Nanobody substitutions at the surface of a Phormidesmis DUF2442 protein

The target was a DUF2442 domain-containing protein from Phormidesmis, possibly a single domain of it, and the binder was a 122-residue nanobody.

Target sequence: MLATKPITTLIESVSYEAKGRCFEISLDNGSKLLVPVDLLVMELWEDGQLKAVPRPTDAQLSTVQVWSGGRSIDIDCIKQNFGLEQLLRAVAS

Starting nanobody: QVQLVESGGGLVQAGGSLRLSCAASGRTSGIIAMGWFRQAPGKERDIVAAIVIGSIYPYYADSVKGRFTISRDNAKNTVYLQMNSLKPEDTAVYYCNAIVRSPDGSSRYNSWGQGTQVTVSS

The predicted pose of the binder on its target:
């Protein structure tokens, strides 16, 4: 768990791998992180209520891109953004 | 438990601005989302703005879009509501809300502050 220290490592690249339904993340320290999409909680406000995003398609997930200078990944079409600390916490649980 | 304390309400003339703050304490690691609701006399409590913790995609009610901005302090469990171009119809008690994961993770519940009065005079 890295939540108590500032993360100095940045995301260099991200891609979606459809076979495993996961994001492949390369970090600038040479490490790679494999994040199953199903470990990420994806929700949006709809009609005044917090609701689950409909199960994202491979096409939607493939639009993932590095955001905020490498501090997060973003999937704009479903309005989801995950910081590196959040991604690390998801796979460590 | 999670406790929420609002501040920043008051009396302001139409066209003015106010900034509300909501500080969360207690079991804050369980907070999933935070937001602001308001209730005018004789009306139901309606959502104003909300954000999922960690998200960059805030939600706004149509009546406040472009005038209100929700933000969160990264180092604190505090959310803010910047209210600009205030109108008399914005007059209400504003409540901070948090959606909190139960300790065993099986359910969710709402935690509410006691509210702060915002009065916008014409």

The site lay mostly on target strands, with Glu43, Trp45 and Leu50 forming one patch and Trp67, Asp74, Asp76, Lys79, Gln80 and Asn81 a more polar one. Numbering is sequential along each chain and follows no antibody scheme, and every substitution belongs to the nanobody. All structures were modelled, so every effect on binding is a prediction rather than a measurement. Each variant was built on and compared with the baseline, the best design up to that point.

1. Ile56Met, Tyr57His and Tyr59Leu altered CDR2. Ile56 had rested against target Trp67 and Asn81, and Tyr59 against target Trp45. Tyr57 had hydrogen-bonded to target Asp74 and Asp76 while lying against Asp74, Lys79 and Gln80. The variant was predicted to bind far worse and was dropped. It could not be placed reliably on the target, perhaps because contacts with both patches were disturbed at once.

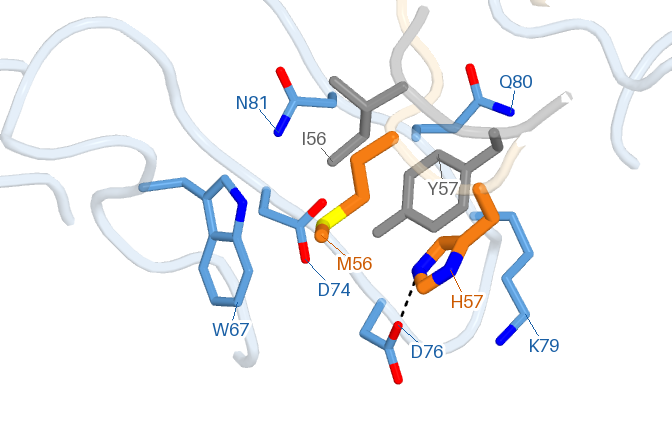
Tyr57His and Ile56Met near target Trp67, Asp74, Asp76 and Asn81, with old side chains gray, new ones orange and target residues blue. Only one of the repeated predictions is pictured each time, with dashes for its possible hydrogen bonds; a bond that most other predictions lack is treated as absent in the text.

2. Ala33Gly, Ser55Asn and Arg108His changed one residue in each CDR. Ala33 had grazed target Trp45 and Leu50, Ser55 had lacked a consistent partner, and Arg108 had formed a salt bridge with target Glu43. The combination was predicted to be strongly deleterious. No dependable complex emerged, so the contacts did not explain the result.

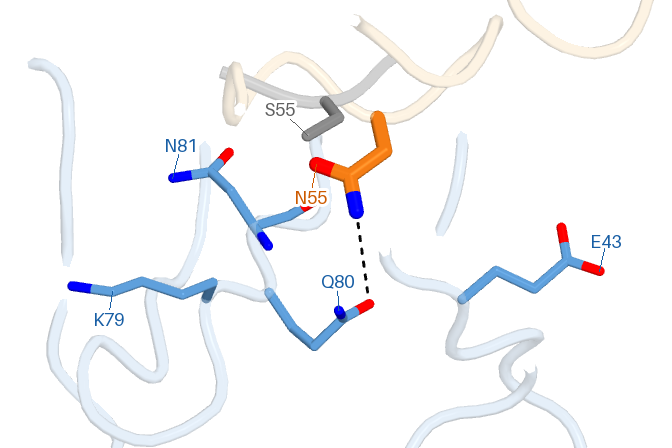
Ser55Asn with target Glu43, Lys79, Gln80 and Asn81.

3. Ala33Phe, Val52Tyr and Ile56Val replaced residues that had, respectively, brushed target Trp45 and Leu50, leaned on Leu50, and met Trp67 and Asn81. This was a much poorer predicted binder, with no well-defined position on the target. Two aromatic rings in place of small side chains may have crowded the Trp45 patch, although shortening residue 56 could also have mattered.

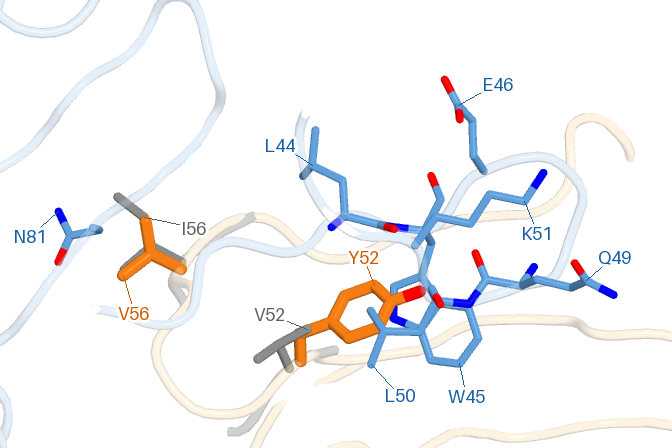
Val52Tyr and Ile56Val, overlaid on the baseline pose, with target Trp45, Leu50 and Asn81.

4. Val52Phe, Ile56Ser and Tyr57Glu involved the valine beside target Leu50, the isoleucine beside target Trp67 and the tyrosine bonded to both target aspartates. The substitutions were expected to reduce affinity greatly, and the binding geometry was uncertain. Glutamate would bring negative charge toward Asp74 and Asp76, and serine offers little nonpolar surface, so either was a plausible cause.

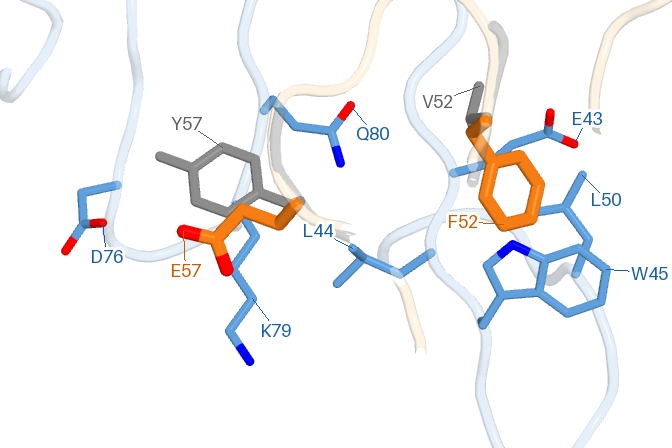
Tyr57Glu and Val52Phe, overlaid on the baseline pose, with target Trp45, Leu50, Asp76 and Lys79.

5. Val52Leu, Tyr57Trp and Ile99Leu kept each side chain aliphatic or aromatic. Val52 and CDR3 residue Ile99 had both contacted target Leu50, while Tyr57 had engaged the polar patch. In predicted binding, the variant scored far below the baseline. Its contacts could not be assigned, but tryptophan probably could not reproduce the hydrogen bonds of a tyrosine hydroxyl, and leucine's different branching may have fitted poorly.

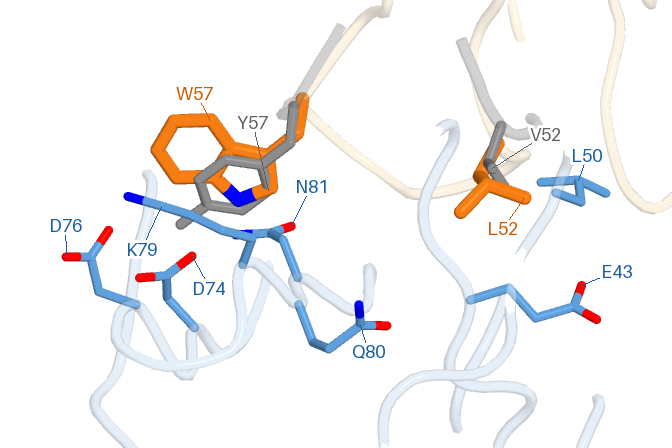
Tyr57Trp and Val52Leu with target Leu50, Asp74, Asp76 and Lys79.

6. Ala33Tyr, Val52Ile and Ile56Val changed the alanine at the edge of target Trp45 and Leu50, the valine against Leu50 and the isoleucine against Trp67 and Asn81. The variant was predicted to bind worse. Only glancing contacts remained at these positions: Tyr33 with target Trp45, Ile52 with target Glu43, and Val56 with target Asp74 and Asn81. Valine seemed too short to reach Trp67, and the bulky tyrosine may have kept the loops from settling.

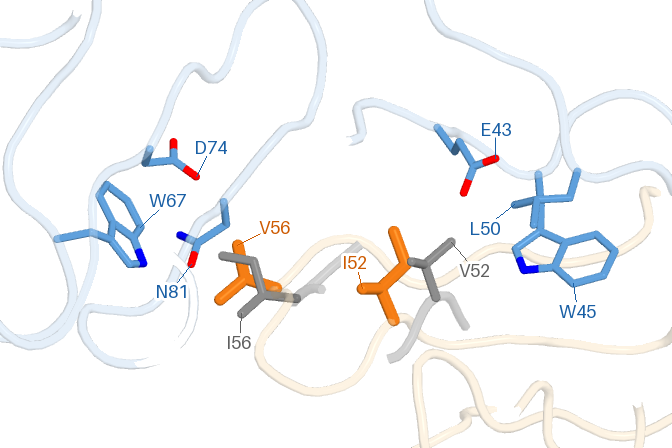
Val52Ile and Ile56Val with target Glu43, Leu50, Trp67, Asp74 and Asn81.

7. Ala50Phe, Ile51Phe and Tyr57Pro all fell in CDR2. Ala50 had sat against target Trp45, Ile51 had skimmed it, and Tyr57 had bonded to the target aspartates. The set was predicted to be highly deleterious and gave no trustworthy complex. Proline cannot donate a hydrogen bond, and there may have been little room for phenylalanine beside Trp45. The starting design remained the baseline.

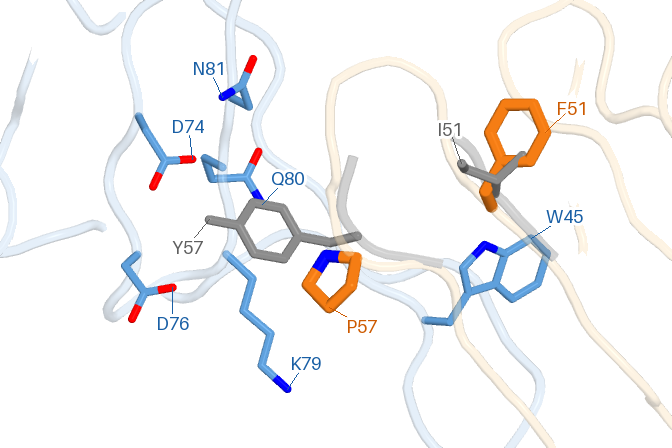
Tyr57Pro and Ile51Phe, overlaid on the baseline pose, with target Trp45, Asp74 and Asp76.

8. Val52Ile, Ser55Asn and Ile99Val altered the two side chains resting on target Leu50 and a serine with no regular contact. The variant was predicted to bind better, and all three substitutions entered the baseline. Ile52 now spanned target Glu43, Leu44, Trp45 and Leu50, Asn55 hydrogen-bonded to the backbone of target Lys79 and Asn81, and Val99 lay against target Trp45. Fuller packing on one patch and new hydrogen bonds on the other probably helped, though their shares could not be separated. Ile52 had made little contact in variant 6, so its fit apparently depended on its neighbours.

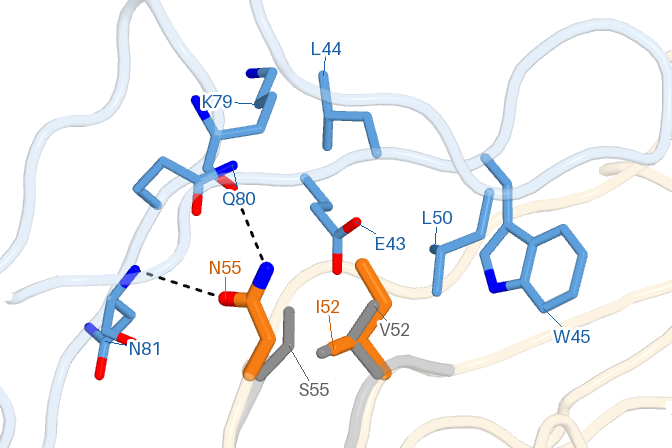
Val52Ile and Ser55Asn with target Glu43, Leu44, Trp45, Leu50, Lys79 and Asn81.

9. Ile56Pro, Val99Ile and Arg108Tyr replaced the respective partners of target Trp67 and Asn81, of Trp45, and of Glu43. The result was a far poorer predicted binder. Ile99 contacted target Trp45 and Leu50, but Pro56 kept only Asn81 and Tyr108 scarcely reached Glu43. Binder Asn55 also lost its bond to the Asn81 backbone. Proline may have distorted this part of CDR2, while nothing replaced the salt bridge.

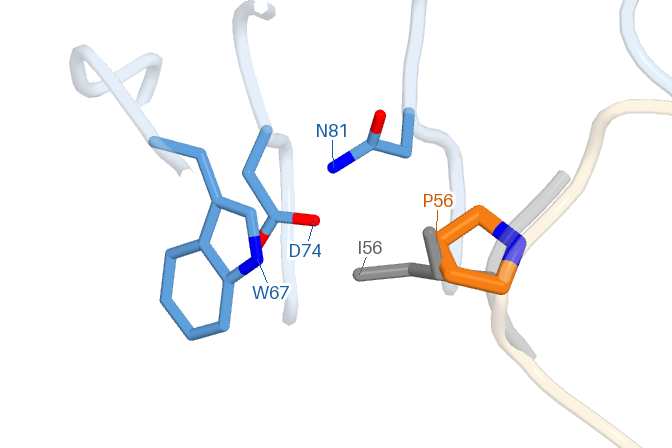
Ile56Pro with target Trp67, Asp74 and Asn81.

10. Ile52Val, Gly54Ser and Tyr59Arg were combined. Ile52 had spread across the target's Trp45 patch, Gly54 had lightly touched target Asn81 and Gln86, and Tyr59 had flanked Trp45. Predicted binding fell far below the baseline, and the nanobody's placement was unresolved. A shorter residue at 52 and a flexible, charged one at 59 may have loosened the packing around the tryptophan.

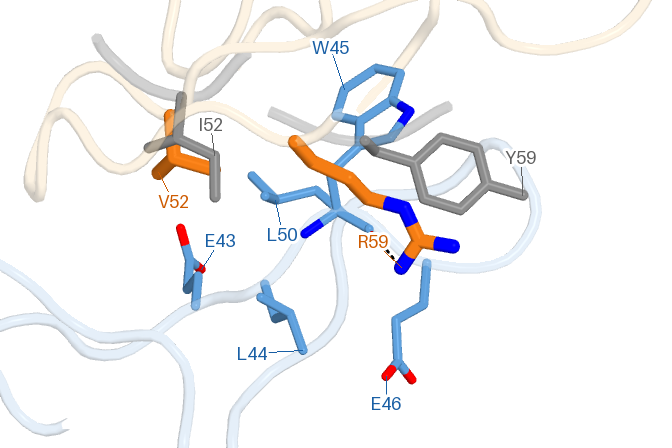
Ile52Val and Tyr59Arg with target Glu43, Trp45 and Leu50.

11. Ile52Thr, Tyr57Ile and Tyr59Ala changed two residues bordering target Trp45, along with the tyrosine that reached target Asp74 and Asp76. They were expected to reduce affinity sharply. No reliable arrangement was found, but all three remove nonpolar surface and an isoleucine side chain cannot hydrogen-bond, so both patches probably suffered.

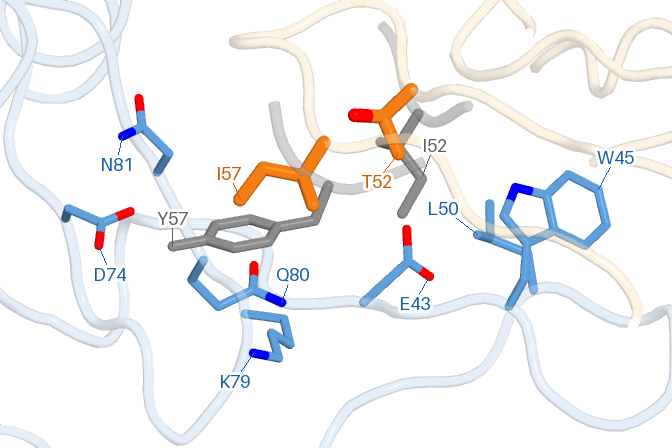
Tyr57Ile and Ile52Thr, overlaid on the baseline pose, with target Trp45, Leu50, Asp74 and Lys79.

12. Ile51Val, Ile52Leu and Tyr57Ile were made together. Ile51 had formed a backbone hydrogen bond to target Trp45, Ile52 had covered the surrounding patch, and Tyr57 had held the target aspartates. The variant was predicted to bind much worse, without a clear binding mode. Since valine could in principle keep a backbone bond, the missing tyrosine or the reshaped residue 52 seemed likelier causes.

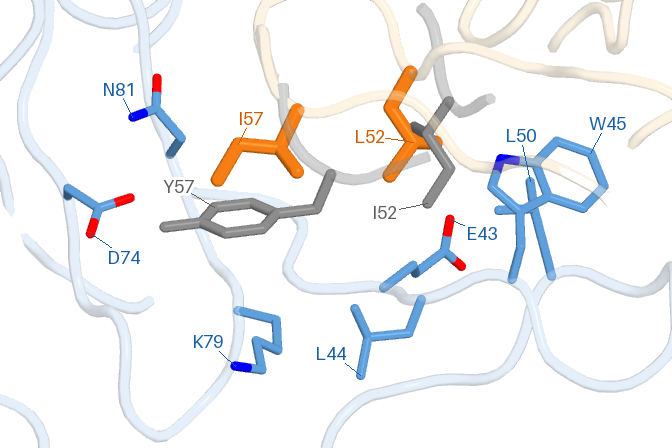
Tyr57Ile and Ile52Leu with target Glu43, Trp45, Leu50 and Asp74.

13. Ile52Arg, Tyr57Phe and Asn97Gly affected the isoleucine on the target's Trp45 patch, the tyrosine on its polar patch and a CDR3 asparagine that just reached Trp45. They were predicted to be severely deleterious, and the modelled complex was unreliable. Phenylalanine keeps the ring but lacks the hydroxyl suited to aspartates. That loss was not isolated, however, and arginine in a largely nonpolar position could have been as costly.

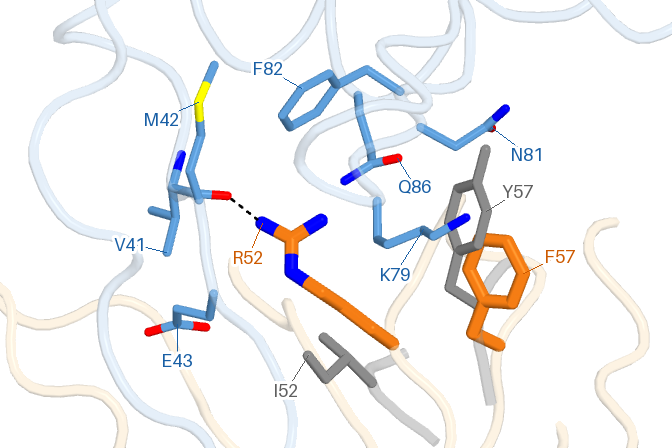
Tyr57Phe and Ile52Arg with target Val41, Glu43, Lys79 and Asn81.

14. Ile51Met, Gly54Ala and Arg108Lys changed the residue whose backbone bonded to target Trp45, the glycine near target Asn81 and Gln86, and the arginine paired with target Glu43. The variant scored far below the baseline in predicted binding. Lys108 kept the salt bridge and Ala54 the light contacts, but Met51 only brushed Trp45, and binder Asn55 lost its bond to the Asn81 backbone. This suggested a shift in CDR2 that a preserved charge pair could not offset.

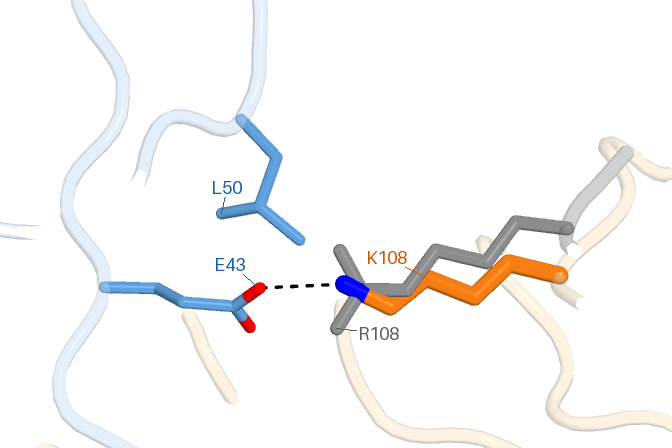
Arg108Lys with target Glu43 and Leu50.

15. Ala50Tyr, Ile52Val and Arg108Val replaced two residues set against target Trp45 and the arginine that bridged to target Glu43. This variant was predicted to bind far worse, and its orientation was undetermined. Tyrosine at 50 may have crowded the tryptophan, as suspected for phenylalanine, while valine at 108 offered the glutamate no polar partner.

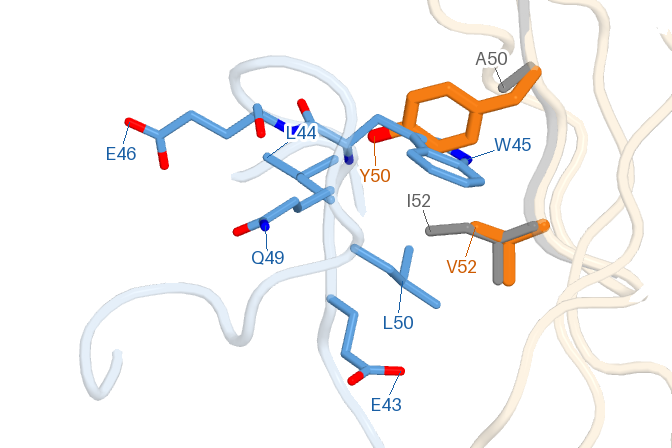
Ile52Val and Ala50Tyr, overlaid on the baseline pose, with target Glu43, Trp45 and Leu50.

16. Ala33Gly, Gly54Ser and Ile56Val spanned CDR1 and CDR2. In this baseline Ala33 had rested on target Trp45, Gly54 had skirted target Asn81 and Gln86, and Ile56 had contacted target Trp67 and Asn81. The changes were expected to reduce affinity greatly, and no contacts could be trusted. Valine may again have fallen short of Trp67, or the loop may have needed glycine's flexibility at 54.

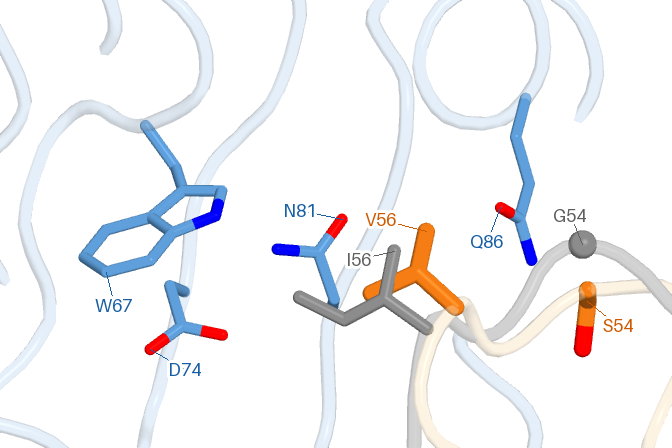
Ile56Val and Gly54Ser, overlaid on the baseline pose, with target Trp67, Asn81 and Gln86.

17. Ala33Ser, Tyr57Gln and Arg108Tyr changed the respective partners of target Trp45, the aspartate pair and Glu43. The variant was a much poorer predicted binder, with no convincing fit to the target. Glutamine can donate hydrogen bonds but lacks tyrosine's reach and flat ring, which may have compounded the removal of the salt bridge.

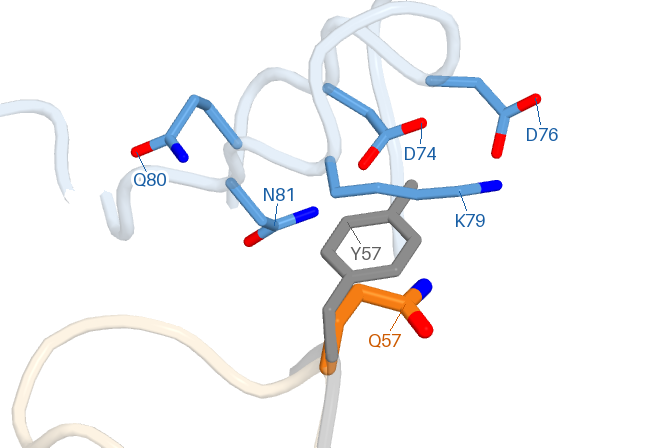
Tyr57Gln, overlaid on the baseline pose, with target Asp74, Asp76, Lys79 and Gln80.

18. Ile32Ala, Ala33Gly and Arg108His altered CDR1 and CDR3. Ile32 had grazed target Leu50, Ala33 had lain against target Trp45, and Arg108 had paired with target Glu43. The combination was predicted to be beneficial and was kept. Ala32 lightly touched Glu43 and Leu50, and Gly33 Trp45 and Leu50. His108 hydrogen-bonded to Glu43 and leaned on Leu50, while binder Arg101 took over the salt bridge. Trimming CDR1 may have made room for this rearrangement. Ala33Gly and Arg108His had fared badly in variant 2, so their effect apparently depended on the residues at 32, 52 or 99.

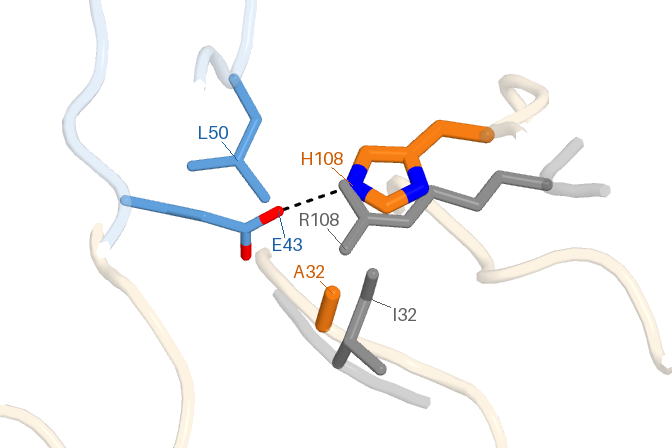
Arg108His and Ile32Ala with target Glu43 and Leu50.

The best design overall was variant 18, carrying Ile32Ala, Ala33Gly, Val52Ile, Ser55Asn, Ile99Val and Arg108His. It was predicted to bind far better than the starting nanobody, and its interface was modelled with confidence.

Final nanobody: QVQLVESGGGLVQAGGSLRLSCAASGRTSGIAGMGWFRQAPGKERDIVAAIIIGNIYPYYADSVKGRFTISRDNAKNTVYLQMNSLKPEDTAVYYCNAVVRSPDGSSHYNSWGQGTQVTVSS

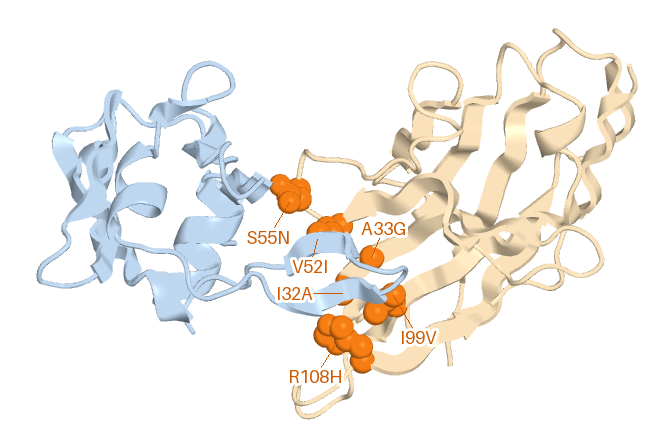
The final complex, with the target pale blue, the nanobody pale orange and side chains that differ from the start as orange spheres.

Around target Trp45 and Leu50, the predictions favored a closely fitted, largely nonpolar binder surface: small Ala50, branched Ile52 and Val99, aromatic Tyr59 and a backbone hydrogen bond from Ile51. Framework Phe37 and Ile47 extended this surface to target Gly48. On the polar patch, they favored binder Tyr57 for its ring and its bonds to the aspartates, Ile56 for its reach to target Trp67, and Asn55 for an amide that met the target backbone. Target Glu43 had a positively charged partner in every baseline, ultimately binder Arg101, supported by His108 and accompanied by small residues at 32 and 33.

The predictions disfavored variants that replaced binder Ile51, Gly54, Ile56, Tyr57 or Tyr59, put aromatic bulk at 33, 50 or 52, or placed leucine or a polar residue at 52. Because substitutions always came in threes, these preferences were inferred from combinations, and none was established for a residue alone.